A nanobody against a Dokdonella repeat protein

The surface this nanobody covers is a patch of strands and adjoining loops, rich in aspartates, with a leucine and some alanines offering nonpolar contact. It belongs to a putative repeat protein (TIGR01451 family) from Dokdonella, and the sequence may be a single domain of it.

Target: MERIDRFRRGATGALLLASLVAARLAAAGTPAALTITIDDARDFARLGGFLDYTVTLANAGGVDATGVVLANAFPPQLDPAYTTWVCLPSGVGATCTESGSGPLEDANLSIPVGNSLTWLVHAPVRVDATGESVDNAVSATWNSTTVNALDSDALVIFREGFDTPYGDGS

Starting nanobody: QVQLVESGGGLVQAEGSLRLSCLVSGDISVYASMGWYRQAPGKQREFVARIKQSGRIGYADSVRGRFTISKDNSKKTLYLQMGSLQPEDTAVYYCRLKGLSDYWGQGTQVTVSS

The structures and binding effects here are computed predictions, and none has been measured. Numbering runs sequentially along each chain, without an antibody scheme. Every mutation is in the nanobody, and each round is compared with the baseline, the best design so far, beginning with the starting sequence.

Round 1. Scoring of R50I/R56Y against the target places it far below the baseline in predicted binding. In the baseline's CDR2, R50 forms a salt bridge with target D43 and R56 rests against target A41. The variant has no reliable pose. Isoleucine cannot pair with a carboxylate, so the missing bridge is a plausible cause, though the tyrosine may contribute.

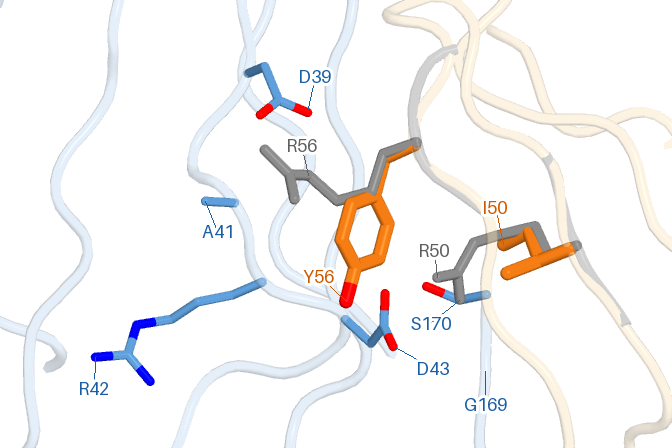
R50I/R56Y laid onto the earlier pose near target D39, A41, R42 and D43, with old side chains gray, new ones orange and target residues blue. Here and below, any dashes link polar atoms that lie close in one sampled model; only those that persist from model to model count as bonds in the text.

Round 2. Looked at K52E today. Predicted call: greatly reduces binding. CDR2 residue K52 bridges target D40, D151 and D153 and hydrogen-bonds to the backbone of target R42. With glutamate, the complex cannot be modelled convincingly. The likely reason is repulsion, since a negative charge now faces the aspartates that the lysine balanced.

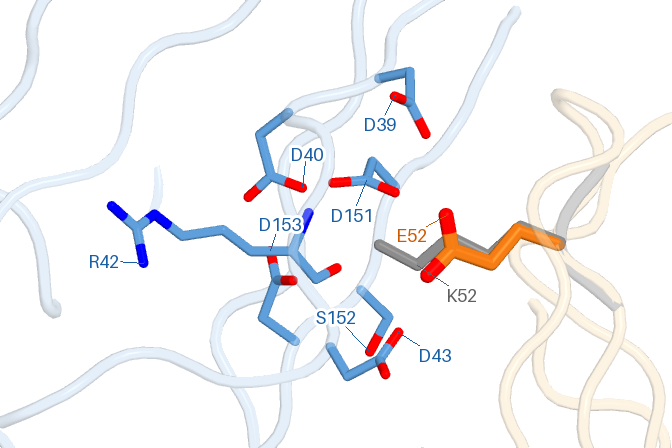
K52E laid onto the earlier pose, with target D39, D40, R42, D151 and D153.

Round 3. A32L/G99I likely disfavors complex formation, and strongly. A32 in CDR1 lies against target L150, D151 and S152, while G99 in CDR3 only grazes target D135 and L150. No dependable pose emerges. Both mutations add bulk close to the target's strands, so crowding at either could be responsible.

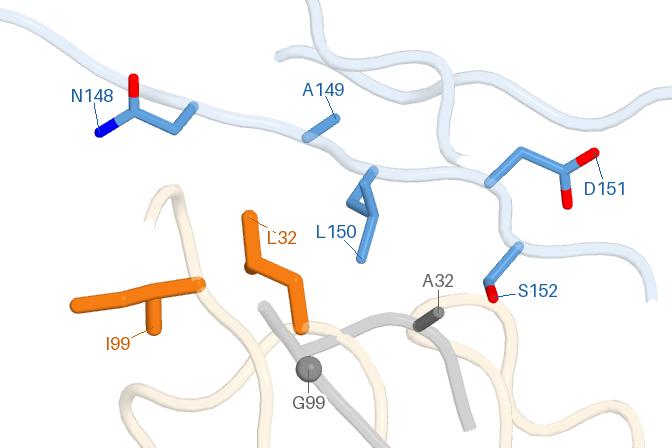
A32L/G99I, with target L150, D151 and S152.

Round 4. Scoring puts R56I below the baseline in predicted binding. The arginine's contact with target A41 gives way to an uncertain pose. Isoleucine might seem a good partner for alanine, but a branched, nonpolar side chain may suit this otherwise charged loop poorly. The drop is smaller than in round 1, which hints that R50I did harm of its own there.

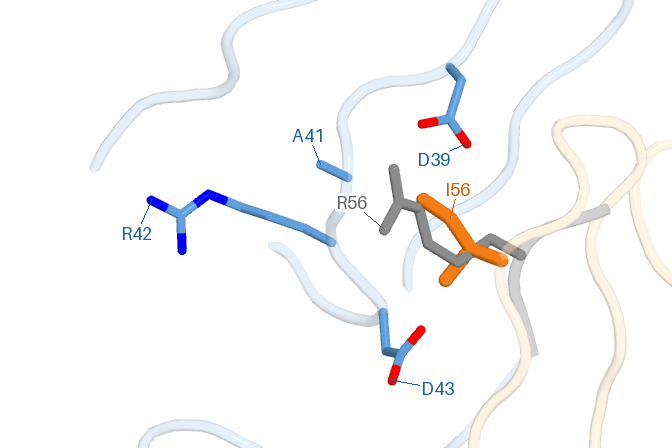
R56I laid onto the earlier pose, with target D39, A41, R42 and D43.

Round 5. Looked at R56S/L100Y today. Predicted call: greatly enhances binding. S56 gives up the contact with target A41 and just brushes target D39. In CDR3, where L100 packed against target L150, Y100 reaches both L150 and D135, plausibly because a ring with a polar tip suits neighboring nonpolar and acidic residues. The pose shifts: binder K52 trades its bridge to target D153 for one to D39, and binder V30 leaves target N148. Binder Q53 now packs against target A149 and hydrogen-bonds to the L150 backbone. Neither mutation can take the credit alone, and both enter the baseline.

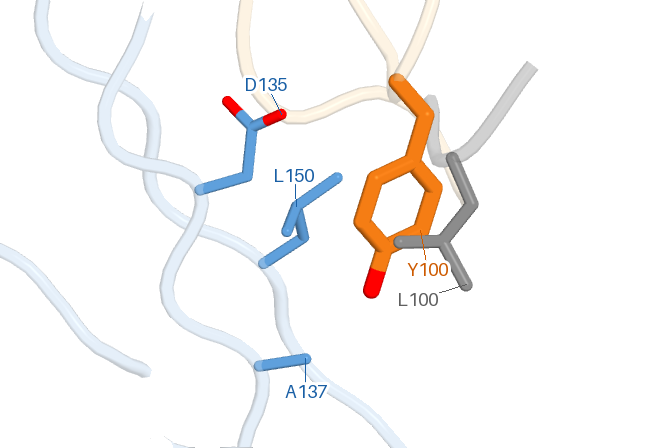
L100Y, with target D135, A137 and L150.

Round 6. A32S/Y100S likely disfavors complex formation. S32 keeps the alanine's contacts and adds a hydrogen bond to the backbone of target S152, but S100 loses target D135 and hardly reaches L150. As the pose moves, framework F47 gains contact with target G167, while binder Q53 loses its backbone hydrogen bond and binder K98 its salt bridge to target D135. These losses, including the ring's packing, seem to outweigh the gains.

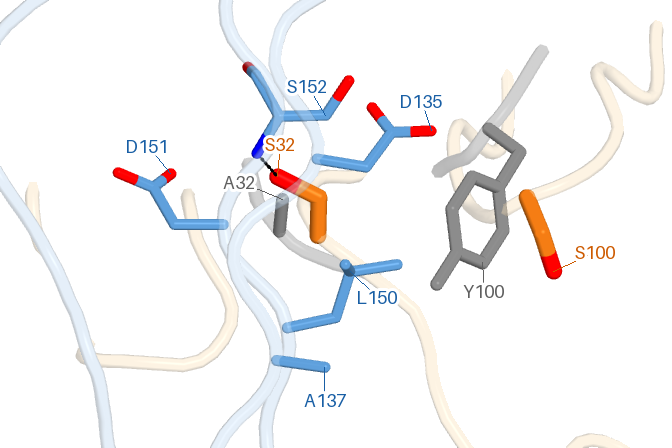
A32S/Y100S, with target D135, A137, L150, D151 and S152.

Round 7. Scoring of Q53R leaves it far below the baseline in predicted binding. The CDR2 glutamine sits against target A149 and bonds to the L150 backbone, whereas the arginine variant finds no credible pose. Although the patch is acidic overall, this spot is uncharged and may lack room for a longer, charged side chain.

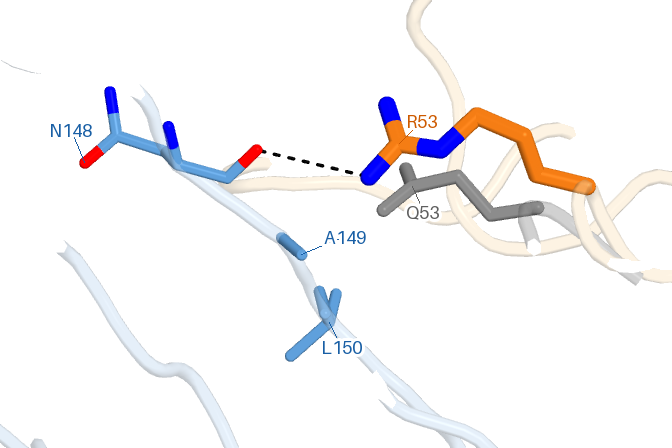
Q53R, with target N148, A149 and L150.

Round 8. Looked at A32G/G99L today. Predicted call: sharply reduces binding. Glycine removes the methyl group that meets the target's L150 to S152 stretch, and leucine adds bulk where G99 skimmed target D135 and L150. The pose is unreliable. This round and round 3 both enlarge position 99, but each also alters A32, so the cause stays open.

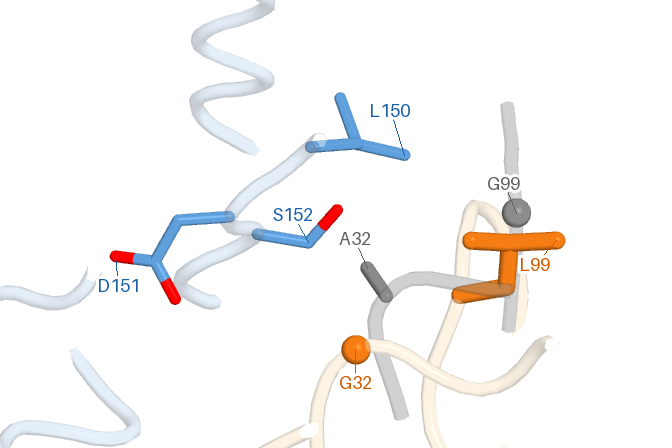
A32G/G99L, with target L150, D151 and S152.

Round 9. K98Y/G99E likely weighs heavily against complex formation. K98 in CDR3 pairs with target D135 and packs against target S152, and the variant has no well-defined pose. Tyrosine cannot keep the salt bridge, and E99 brings a negative charge near the same aspartate. Either change could spoil the charge match.

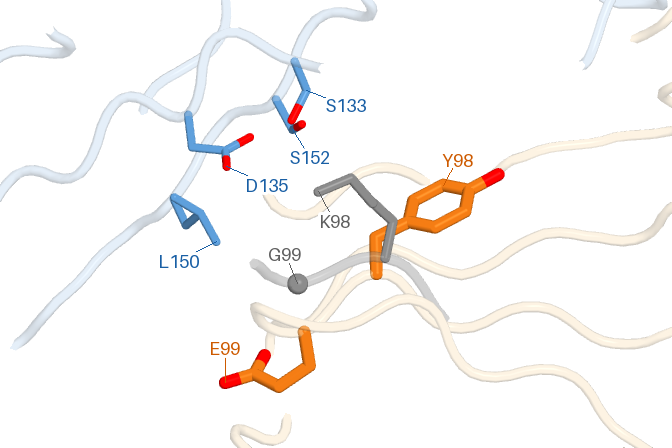
K98Y/G99E laid onto the earlier pose, with target S133, D135, L150 and S152.

Round 10. Scoring places R50Q/Y100T far below the baseline in predicted binding. Glutamine lacks the charge that paired R50 with target D43, and threonine is probably too short to span target D135 and L150 as Y100 does. No trustworthy pose results. The losses cannot be separated, though both echo earlier rounds.

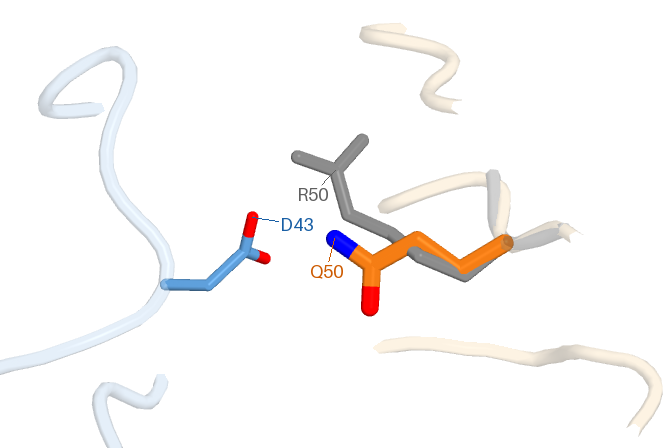
R50Q laid onto the earlier pose, with target D43.

Round 11. Looked at Y31L today. Predicted call: enhances binding. In CDR1, Y31 has no lasting contact with the target, and L31 touches target L150 only lightly. The larger changes are nearby: binder V30 now packs against L150, while binder Q53 moves its hydrogen bond from the L150 backbone to that of target I36 and also contacts target T37. The benefit may be indirect, with the smaller side chain letting the loops settle differently. Y31L joins the baseline.

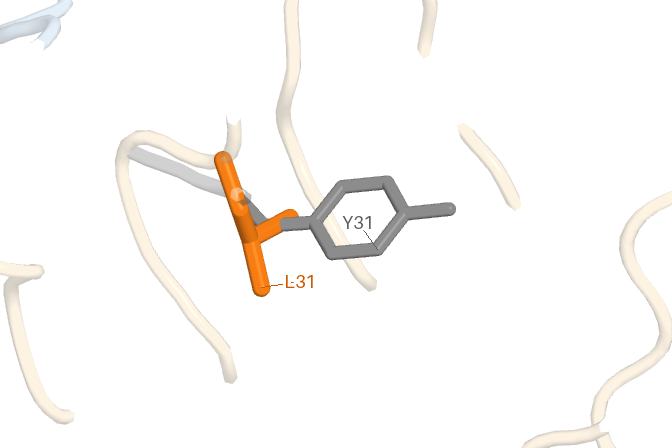
Y31L, with no target residue close enough to be drawn.

Round 12. K98N/D102L likely disfavors complex formation by a wide margin. CDR3 residue D102 sits near the like charge of target E132, so replacing it could offer relief. However, asparagine also removes the bridge from K98 to target D135, and no pose can be assigned with confidence. Together with round 9, this suggests that the lysine matters, while the effect of D102L alone is unknown.

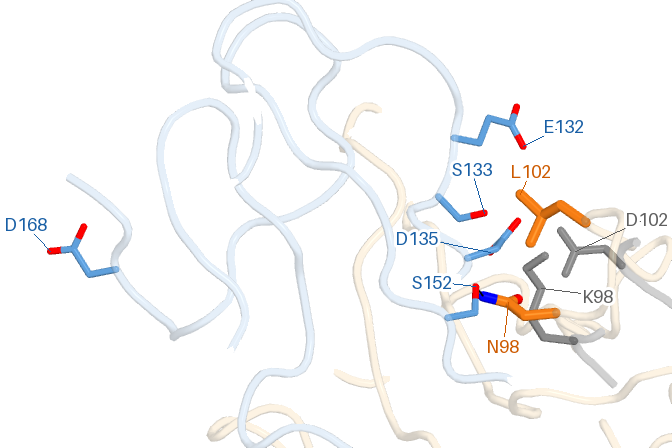
K98N/D102L, with target E132, S133, D135 and S152.

Round 13. Scoring of K52R/R96F puts it far below the baseline in predicted binding. By now K52 bridges target D39, D40 and D151 and bonds to the R42 backbone, while R96 in CDR3 has no persistent target contact. The variant's placement is unresolved. Arginine keeps the charge, but its broad tip may not fit the lysine's site. R96F could instead disturb the nanobody's own loop.

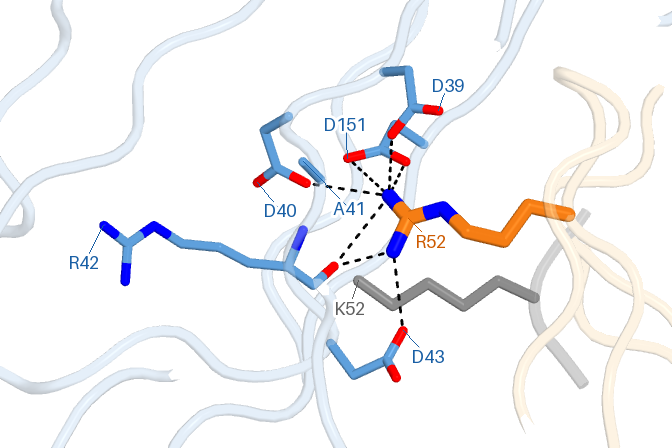
K52R, with target D39, D40, R42 and D151.

Round 14. Looked at S29P/V30L today. Predicted call: enhances binding. In CDR1, V30 packs against target L150, and the longer L30 reaches target N148 as well. The pose shifts, and binder A32 picks up packing against target S152, a contact also seen at the start. Position 29 makes no steady contact before or after, although proline might stiffen the loop. Wider packing is a reasonable explanation, but neither mutation is tested alone. Both are carried forward.

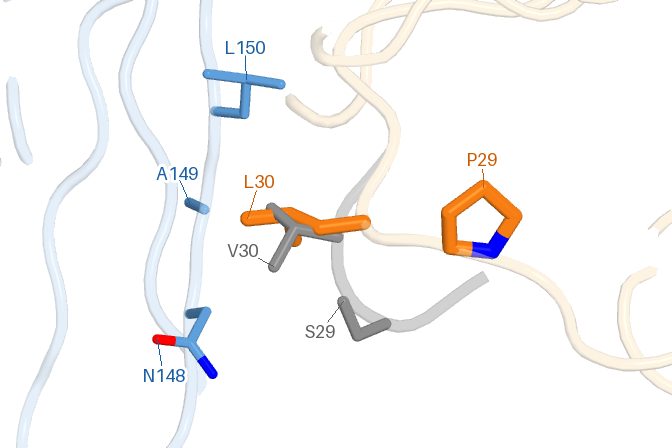
S29P/V30L, with target N148, A149 and L150.

Round 15. Q53R, tried on the updated baseline, likely disfavors complex formation strongly. Q53 now bonds to the backbone of target I36 and rests against target T37 and A149. Arginine again leaves no reliable pose. The same result from a different set of contacts supports the idea that this site prefers a neutral side chain of moderate length.

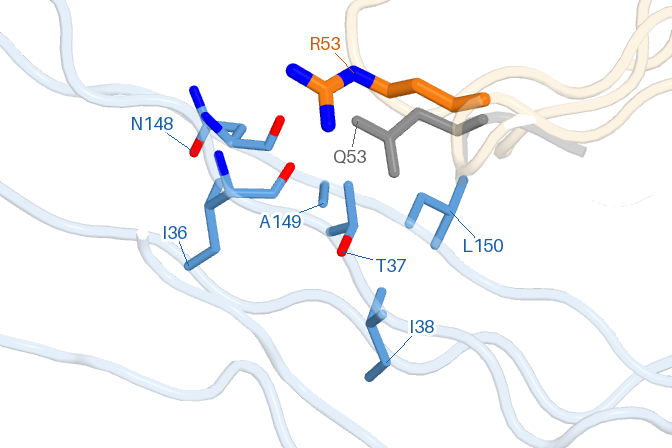
Q53R laid onto the earlier pose, with target I36, T37, A149 and L150.

Round 16. Scoring places S54L/Y59Q far below the baseline in predicted binding. In CDR2, S54 touches and hydrogen-bonds to target D39, while Y59 has no regular target contact. The variant gives no convincing pose. Leucine removes the hydroxyl and sets nonpolar bulk beside a carboxylate, which makes it the likelier cause, though Y59Q is not excluded.

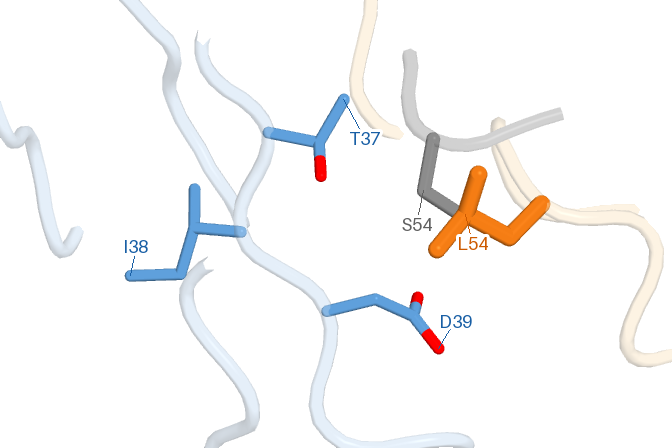
S54L, with target T37, I38 and D39.

Round 17. Looked at L31Y/Y100W today. Predicted call: greatly reduces binding. L31Y undoes round 11, replacing the leucine that grazes target L150, and tryptophan enlarges the ring lying on target D135 and L150. The pose becomes uncertain. Since Y31 was compatible with a defined pose earlier, the tryptophan may be too large, but Y31 could also sit badly in the altered CDR1.

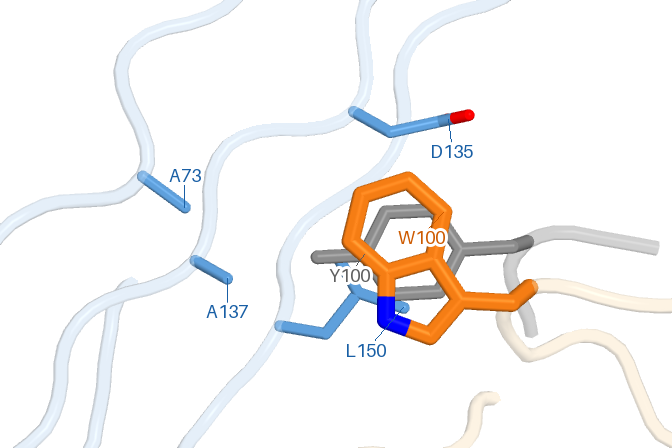
Y100W laid onto the earlier pose, with target A73, D135, A137 and L150.

Round 18. A32M likely disfavors complex formation strongly. Alanine fits against target L150, D151 and S152, and methionine leaves no dependable pose. This single mutation points to a tight space, consistent with serine keeping the contacts in round 6 and with the loss of the pose when leucine was tried in round 3.

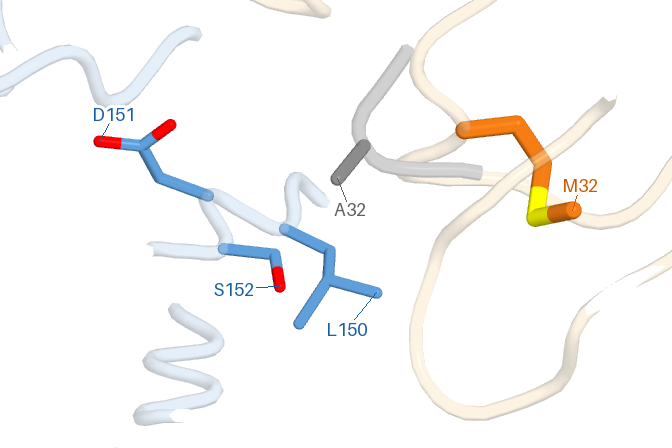
A32M, with target L150, D151 and S152.

The best design is the baseline from round 14, carrying S29P/V30L/Y31L/R56S/L100Y. It is predicted to bind far better than the start, and its interface is modelled with confidence.

Final nanobody: QVQLVESGGGLVQAEGSLRLSCLVSGDIPLLASMGWYRQAPGKQREFVARIKQSGSIGYADSVRGRFTISKDNSKKTLYLQMGSLQPEDTAVYYCRLKGYSDYWGQGTQVTVSS

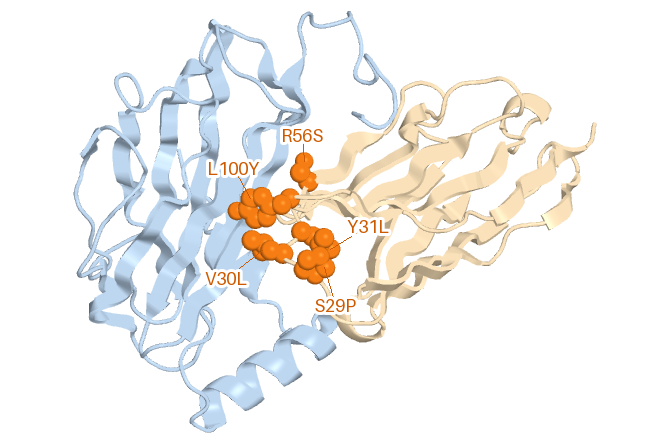
The whole final complex, with the target pale blue, the binder pale orange and the side chains that differ from the start as orange spheres.

The predictions favor a binder that places positive charge directly against this target's aspartates: K52 at D39, D40 and D151, R50 at D43, and K98 at D135. The evidence is clearest for K52, since the other two change only alongside another mutation. Neutral polar residues suit the neighboring sites, with binder Q53 at the target's I36 backbone and binder S54 at target D39.

Around target L150, the predictions favor packing of the right size: leucines at binder positions 30 and 31, a small alanine at 32, and a tyrosine at 100 that also reaches target D135. Binder P29 and S56 arrive in successful pairs, so their separate value is unknown, as is the value of relieving the like charges of binder D102 and target E132.

The changes to avoid, as modelled, are an acid at binder position 52, arginine at 53, a long side chain at 32 and isoleucine at 56. Paired mutations also argue, less directly, against removing the charge at 50 or 98, enlarging S54 or G99, swapping K52 for arginine, and replacing Y100 with a small polar residue or tryptophan.